The target is a CZB domain-containing protein from Vogesella.

Target sequence: MAKAITAGTNASFMEVVKLDHVVYKMEIYKAFIGYHTLDAGQLSNHTHCRLGKWYYEGRGHQQCRDQTSYGQLEAPHARVHESGKAALQAFYAADYSAASQALATMEQSSEEVMGLLDRLVHLSH

Starting nanobody sequence: QVQLQESGGGLVQAGGSLRLSCAVSGSTVSRYFMGWYRQAPGKQREFVASIFRKGTTVYRDSVKGRFTISRDNAKNTVYLQMNSLKPEDTAVYYCNAEEEGERGFLAEKNYWGQGTQVTVSS

This is the structural model for those sequences.
Amino acid sequence: MAKAITAGTNASFMEVVKLDHVVYKMEIYKAFIGYHTLDAGQLSNHTHCRLGKWYYEGRGHQQCRDQTSYGQLEAPHARVHESGKAALQAFYAADYSAASQALATMEQSSEEVMGLLDRLVHLSH
Amino acid sequence: QVQLQESGGGLVQAGGSLRLSCAVSGSTVSRYFMGWYRQAPGKQREFVASIFRKGTTVYRDSVKGRFTISRDNAKNTVYLQMNSLKPEDTAVYYCNAEEEGERGFLAEKNYWGQGTQVTVSS
Repeated sequence: MAKAITAGTNASFMEVVKLDHVVYKMEIYKAFIGYHTLDAGQLSNHTHCRLGKWYYEGRGHQQCRDQTSYGQLEAPHARVHESGKAALQAFYAADYSAASQALATMEQSSEEVMGLLDRLVHLSH
Repeated sequence: QVQLQESGGGLVQAGGSLRLSCAVSGSTVSRYFMGWYRQAPGKQREFVASIFRKGTTVYRDSVKGRFTISRDNAKNTVYLQMNSLKPEDTAVYYCNAEEEGERGFLAEKNYWGQGTQVTVSS
């Protein structure tokens, strides 16, 4: 019973952090279309977001650190955050070529993160 | 009003060491995720090191083994010990205090210092 509840909780947590990163990207695109103004300084870096806390101090660190997908997660996760902030800064500086490149990097890195999170959920079951 | 005051920057030869300090006033350091960031001319501000509220430390790969973040709660101060400095470490270093938020990607509050210049000559 406790093991089944823990497994269900881990799978739900992974869906929440995937959603967090979808929302993160959506907030950046909303800023691009003028829906709102988003201050890059208010965005958490990869260490202090919900996935980052799980990775460095939480259950991921405690339970998953011997899995290959866990070890591969840090770099693309950091890149999502860094490139998202870069895209905003370039956009507000009217450097739309740099903004477009940063967005492409953000999306490519996001795909890597989502795939790794899917593998972690699958292996944890 | 939470305020962060960095100090300890300067000019140093490659291979040398510096210790940066970040004095916090208006609140207690242990309430925050404390961090160091840096920004070189023409580049984006980048993460260097963080110390979590429970004491866990995280470092950018390029500084692991050379830099150490620490916290002294009695002095309400965070430090960055920088050893084996390289010219690419040249930047303005900023202290940051992030208050944990309810959202998974936004900080509740983010406080920044004014920065201290570190210049590493070859």

Every structure and binding outcome here is computed; nothing has been measured.

The first variant, E98R, has far lower predicted affinity than the starting nanobody, which serves as the reference. In the binder's CDR3, Glu98 lies against the target's Ser44 and His48 and hydrogen-bonds to both. Arginine is longer and oppositely charged, so it probably cannot preserve these bonds, although the mutant cannot be placed reliably on the target.

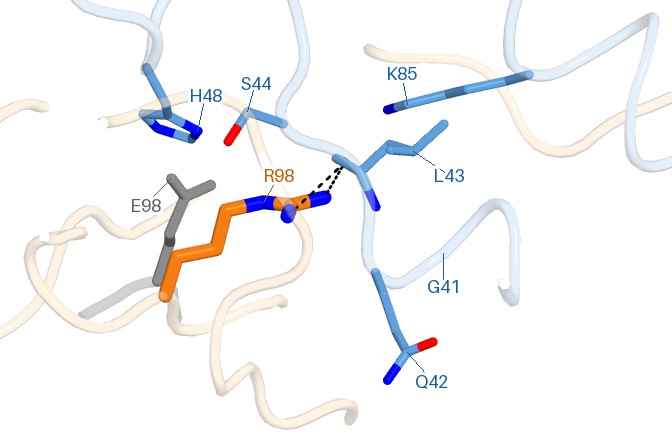
E98R beside target Ser44 and His48, with the old side chain gray, the new one orange and target residues blue. In every panel, a dashed line is a polar contact in that particular model; a bond that most other predictions lack is treated as absent in the text.

F52H, in CDR2, is predicted to diminish binding. The reference's Phe52 rests among target Thr47, His48, Lys53, Tyr56 and Glu57. A smaller, more polar ring may cover this patch less well, but the variant's binding geometry is uncertain.

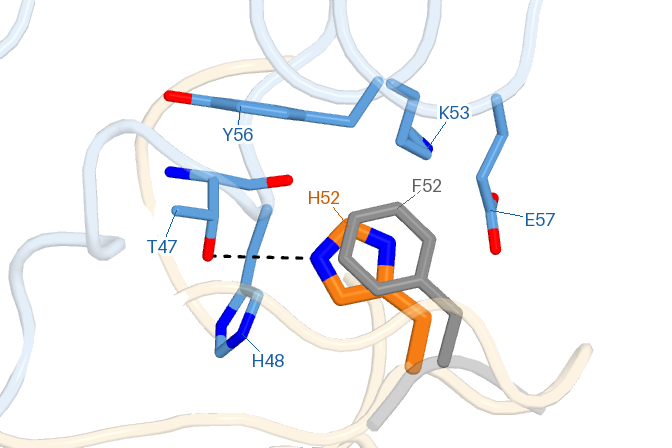
F52H among target Thr47, His48, Lys53, Tyr56 and Glu57.

Combining S50R, K54H and G104A has a strongly negative predicted effect. Originally, binder Ser50 hydrogen-bonds to target His48, Lys54 touches target Glu57, and Gly104 shares a backbone hydrogen bond with target Arg50. Replacing serine with arginine could crowd the interface, and alanine could restrict the loop. With no dependable model of the complex, these remain conjectures.

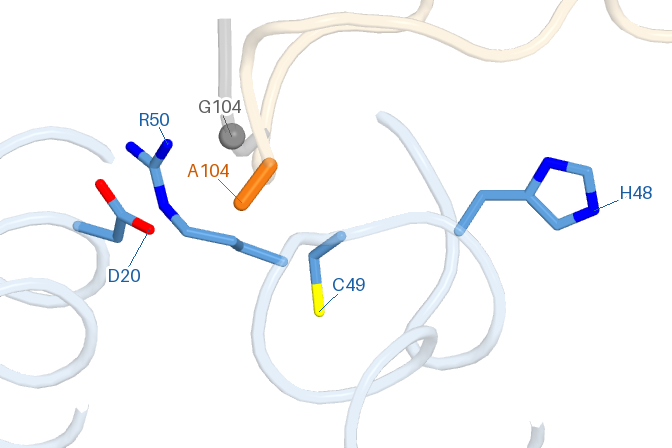
G104A near target Asp20, His48, Cys49 and Arg50.

The variant carrying F52S and F105Y ranks lower than the reference. Serine removes the ring at binder position 52, while tyrosine adds a hydroxyl to a ring that meets target Val23, Tyr24 and Glu27. The new contacts are unresolved, and either mutation could be responsible.

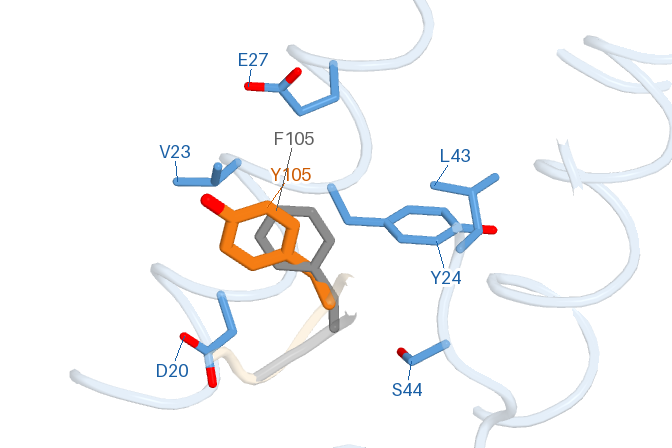
F105Y beside target Val23, Tyr24 and Glu27.

With F52R, E100D and N110G, predicted affinity is lower. Besides replacing Phe52, this variant shortens binder Glu100, which forms a salt bridge with target Lys53, and removes the Asn110 side chain that hydrogen-bonds to the backbone of target Gly41. No clear binding mode emerges, so the loss cannot be traced to one site.

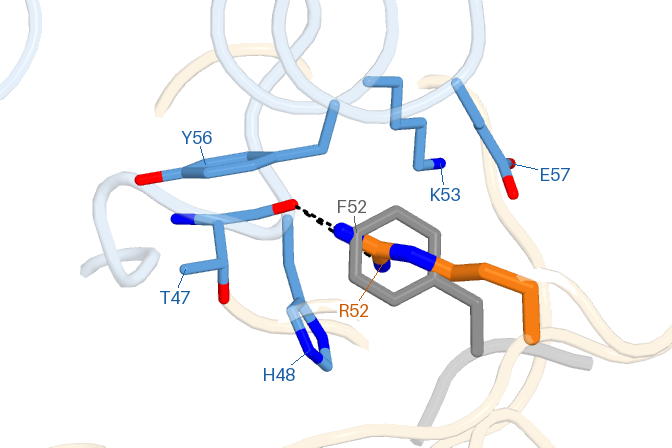
F52R with target His48, Lys53, Tyr56 and Glu57.

F52V together with E98D is predicted to diminish binding sharply. Valine offers less surface than phenylalanine, and aspartate keeps the charge of binder Glu98 but may fall short of target Ser44 and His48. Both explanations rest on the reference, because the variant has no trustworthy placement.

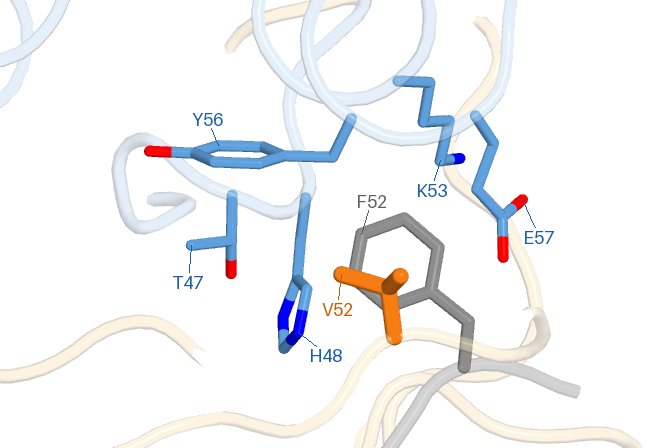
F52V near target Thr47, His48, Lys53 and Tyr56.

Pairing F52H with L106S gives a negative predicted effect. Binder Leu106 lies against target Gln42 and Leu43, and serine would offer them less nonpolar surface, though the mutant complex is poorly defined. Since F52H already ranks lower alone, this says little about position 106.

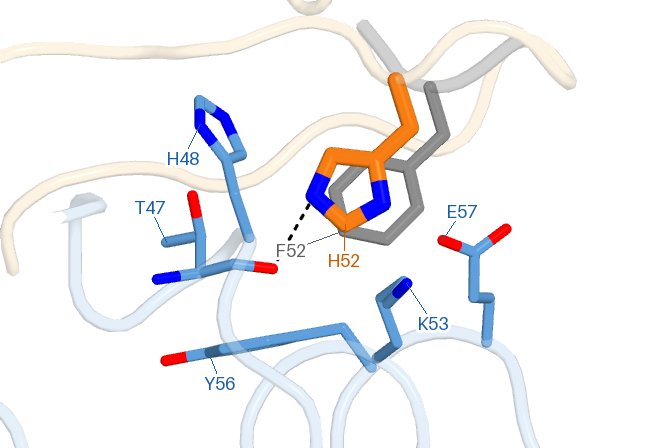
F52H beside target Thr47, His48, Lys53, Tyr56 and Glu57.

A variant with V58I and A107G ranks far lower. Binder Val58 sits against target Thr47 and Tyr56, while the Ala107 backbone hydrogen-bonds to target Gln42 and Ser44. Isoleucine may overfill its space, or glycine may loosen the bonded backbone. The variant's orientation is too uncertain to tell.

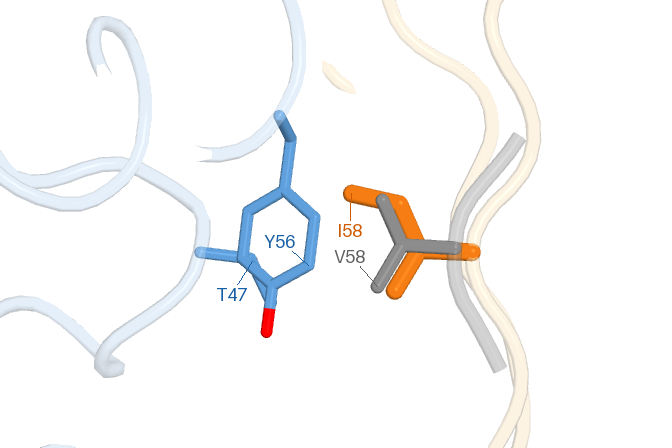
V58I next to target Thr47 and Tyr56.

L106K alone leaves predicted affinity about unchanged. Where leucine rests on target Gln42 and Leu43, lysine only grazes these two, Leu38 and Ser44. The leucine contact therefore seems to contribute little in this setting. The starting nanobody remains the reference.

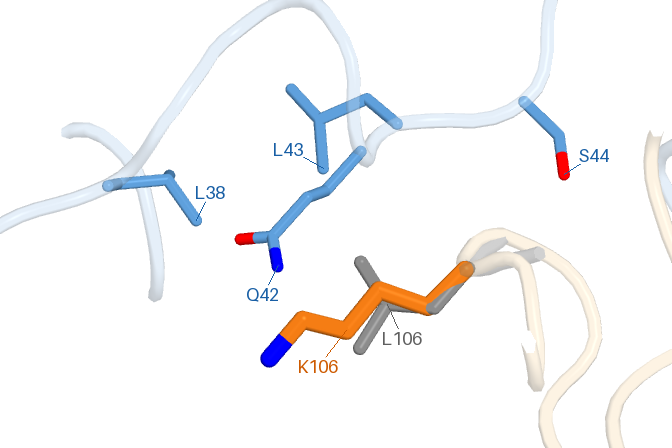
L106K near target Leu38, Gln42, Leu43 and Ser44.

For T56S with F105D, the predicted effect is strongly negative. Binder Thr56 touches and hydrogen-bonds to target Glu57, a bond serine could in principle keep. Aspartate removes the Phe105 ring from target Val23 and Tyr24 and would bring negative charge near target Asp20 and Glu27. That is a plausible cost, but the mutations are not separated and no reliable complex is obtained.

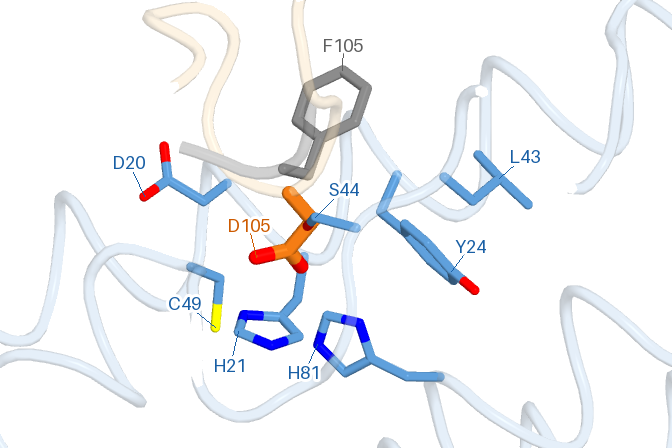
F105D among target Asp20, His21, Tyr24 and Cys49.

F52K is predicted to boost binding and becomes the reference. The broad contact of the binder's phenylalanine gives way to a salt bridge between Lys52 and target Glu57, and the nanobody shifts on the target. Its framework Tyr37 now lies against target Asn45 and Thr47 and hydrogen-bonds to the latter. Meanwhile, binder Phe33, Gln44 and Phe47 lose contact with target Lys53, Ala86 and His46, respectively.

A ring is thus not essential at position 52. Lysine appears to compensate through a charge pair that serine, valine and a mostly neutral histidine cannot offer. Arginine might form one too, but its lower-ranking variant also carries E100D and N110G.

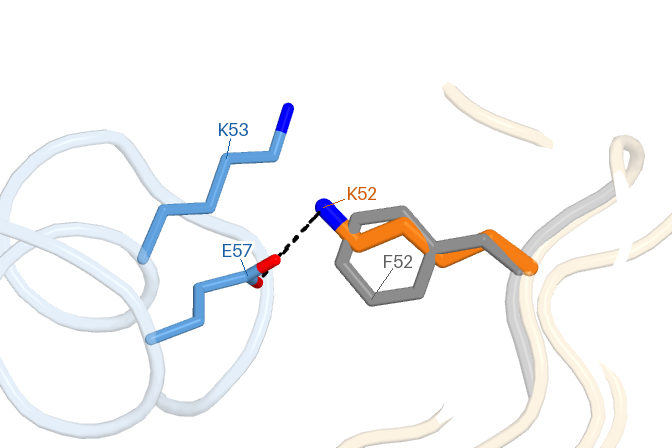
F52K with target Lys53 and Glu57, the old binder superimposed on the new pose.

Adding G104F and F105M gives higher predicted affinity, and both are carried forward. In the shifted reference, binder Gly104 only skims the target, whereas Phe104 leans on target Arg50. Binder Phe105 meets target Asp20, Val23 and Tyr24; methionine exchanges Val23 for His21 and Cys49 and keeps the backbone-to-backbone hydrogen bond with target Ser44. Elsewhere, binder Glu98 gains a hydrogen bond to Ser44, and Tyr37 loses its packing against target Asn45. The added ring, the flexible hydrophobic chain or both may account for the gain.

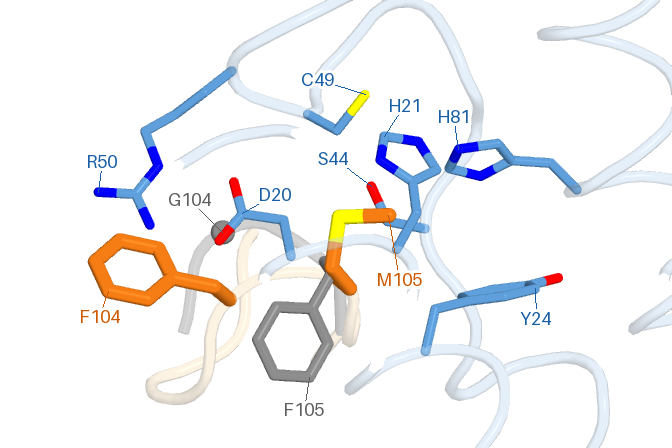
G104F and F105M with target Asp20, His21, Tyr24, Cys49 and Arg50.

The combination of V29I, L106K and K109G ranks higher and becomes the reference. Binder Lys106 settles against target Leu38, which leucine only brushes, and Met105 now reaches target His81. Position 29 makes no steady contact before or after, and position 109 stays at the fringe of target Gly41. These contacts explain little, particularly as L106K alone is neutral in the starting nanobody.

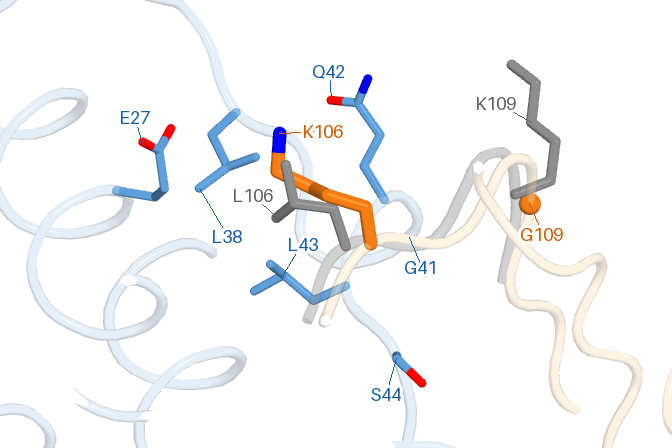
L106K and K109G near target Leu38, Gly41, Gln42 and Leu43.

F33Q with K106F has a positive predicted effect, and the reference takes on both. In the binder's CDR1, glutamine replaces ring contact with target His48 by a hydrogen bond. Binder Phe106 extends beyond target Leu38 to Glu27 and Leu43. An amide should suit the polar histidine and a ring the two leucines, but neither mutation is tested alone.

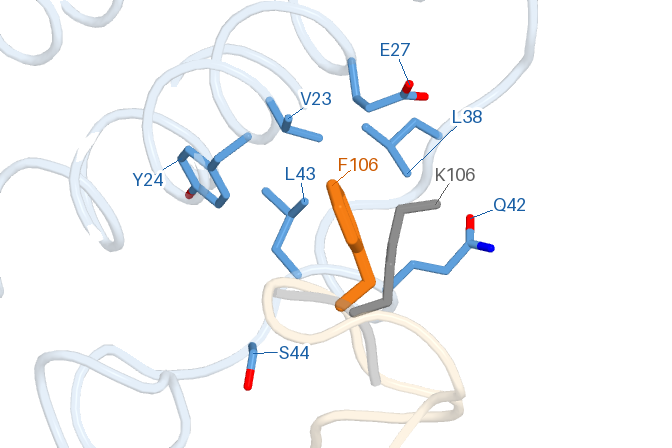
K106F beside target Glu27, Leu38 and Leu43.

E100L and G109R together are predicted to diminish binding and are not retained. Binder Leu100 touches target His48 as glutamate does, and Arg109, like glycine, hardly reaches target Gly41. Binder Glu98 even gains a hydrogen bond to target His48, so the contacts do not explain the decline.

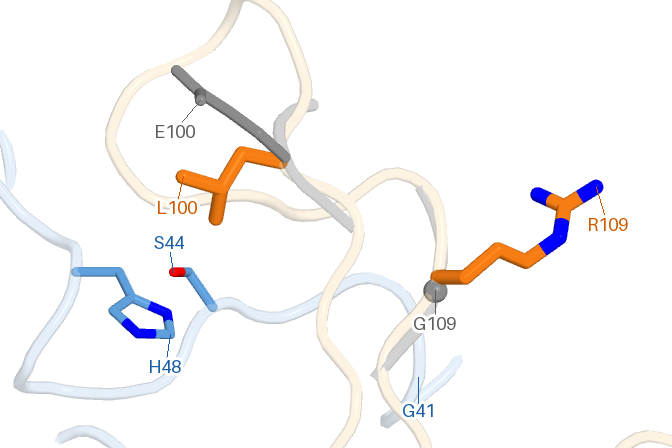
E100L and G109R near target Gly41, Ser44 and His48.

The best design overall carries V29I, F33Q, F52K, G104F, F105M, L106F and K109G. Its predicted affinity is far higher than that of the starting nanobody, and its interface is modelled with confidence.

Final sequence: QVQLQESGGGLVQAGGSLRLSCAVSGSTISRYQMGWYRQAPGKQREFVASIKRKGTTVYRDSVKGRFTISRDNAKNTVYLQMNSLKPEDTAVYYCNAEEEGERFMFAEGNYWGQGTQVTVSS

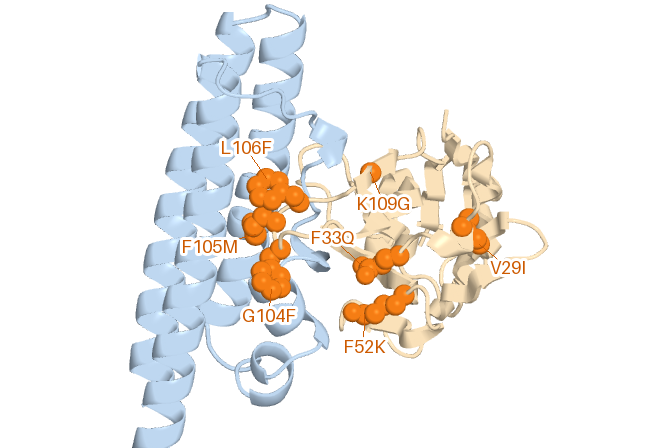
The final complex, with the target pale blue, the binder pale orange and side chains that differ from the start as orange spheres.

Against this target, the predictions favor a hydrophobic stretch in CDR3: a ring at binder position 104 against target Arg50, a flexible nonpolar chain at 105 among target His21, Tyr24, Cys49 and His81, and a ring at 106 over target Leu38 and Leu43. Backbone hydrogen bonds from binder Met105, Ala107 and Asn110 tie this loop to target Ser44, Gln42 and Gly41, respectively.

Around target Ser44, Asn45, Thr47 and His48, they favor hydrogen-bonding side chains, supplied by binder Gln33, Tyr37, Asn96 and Glu98, while binder Phe47 and Val58 cover the nearby target Tyr56. The best-isolated gain is lysine at binder position 52, opposite target Glu57. Further modelled salt bridges, not probed by mutation, join binder Arg60, Asp61 and Arg103 to target Glu74, Arg65 and Glu27.

The predictions argue directly against arginine at binder position 98 and histidine at 52. Combined mutations also suggest, less securely, avoiding small residues at 52, aspartate at 98 or 105, added bulk at 50 or 58, and glycine at 107.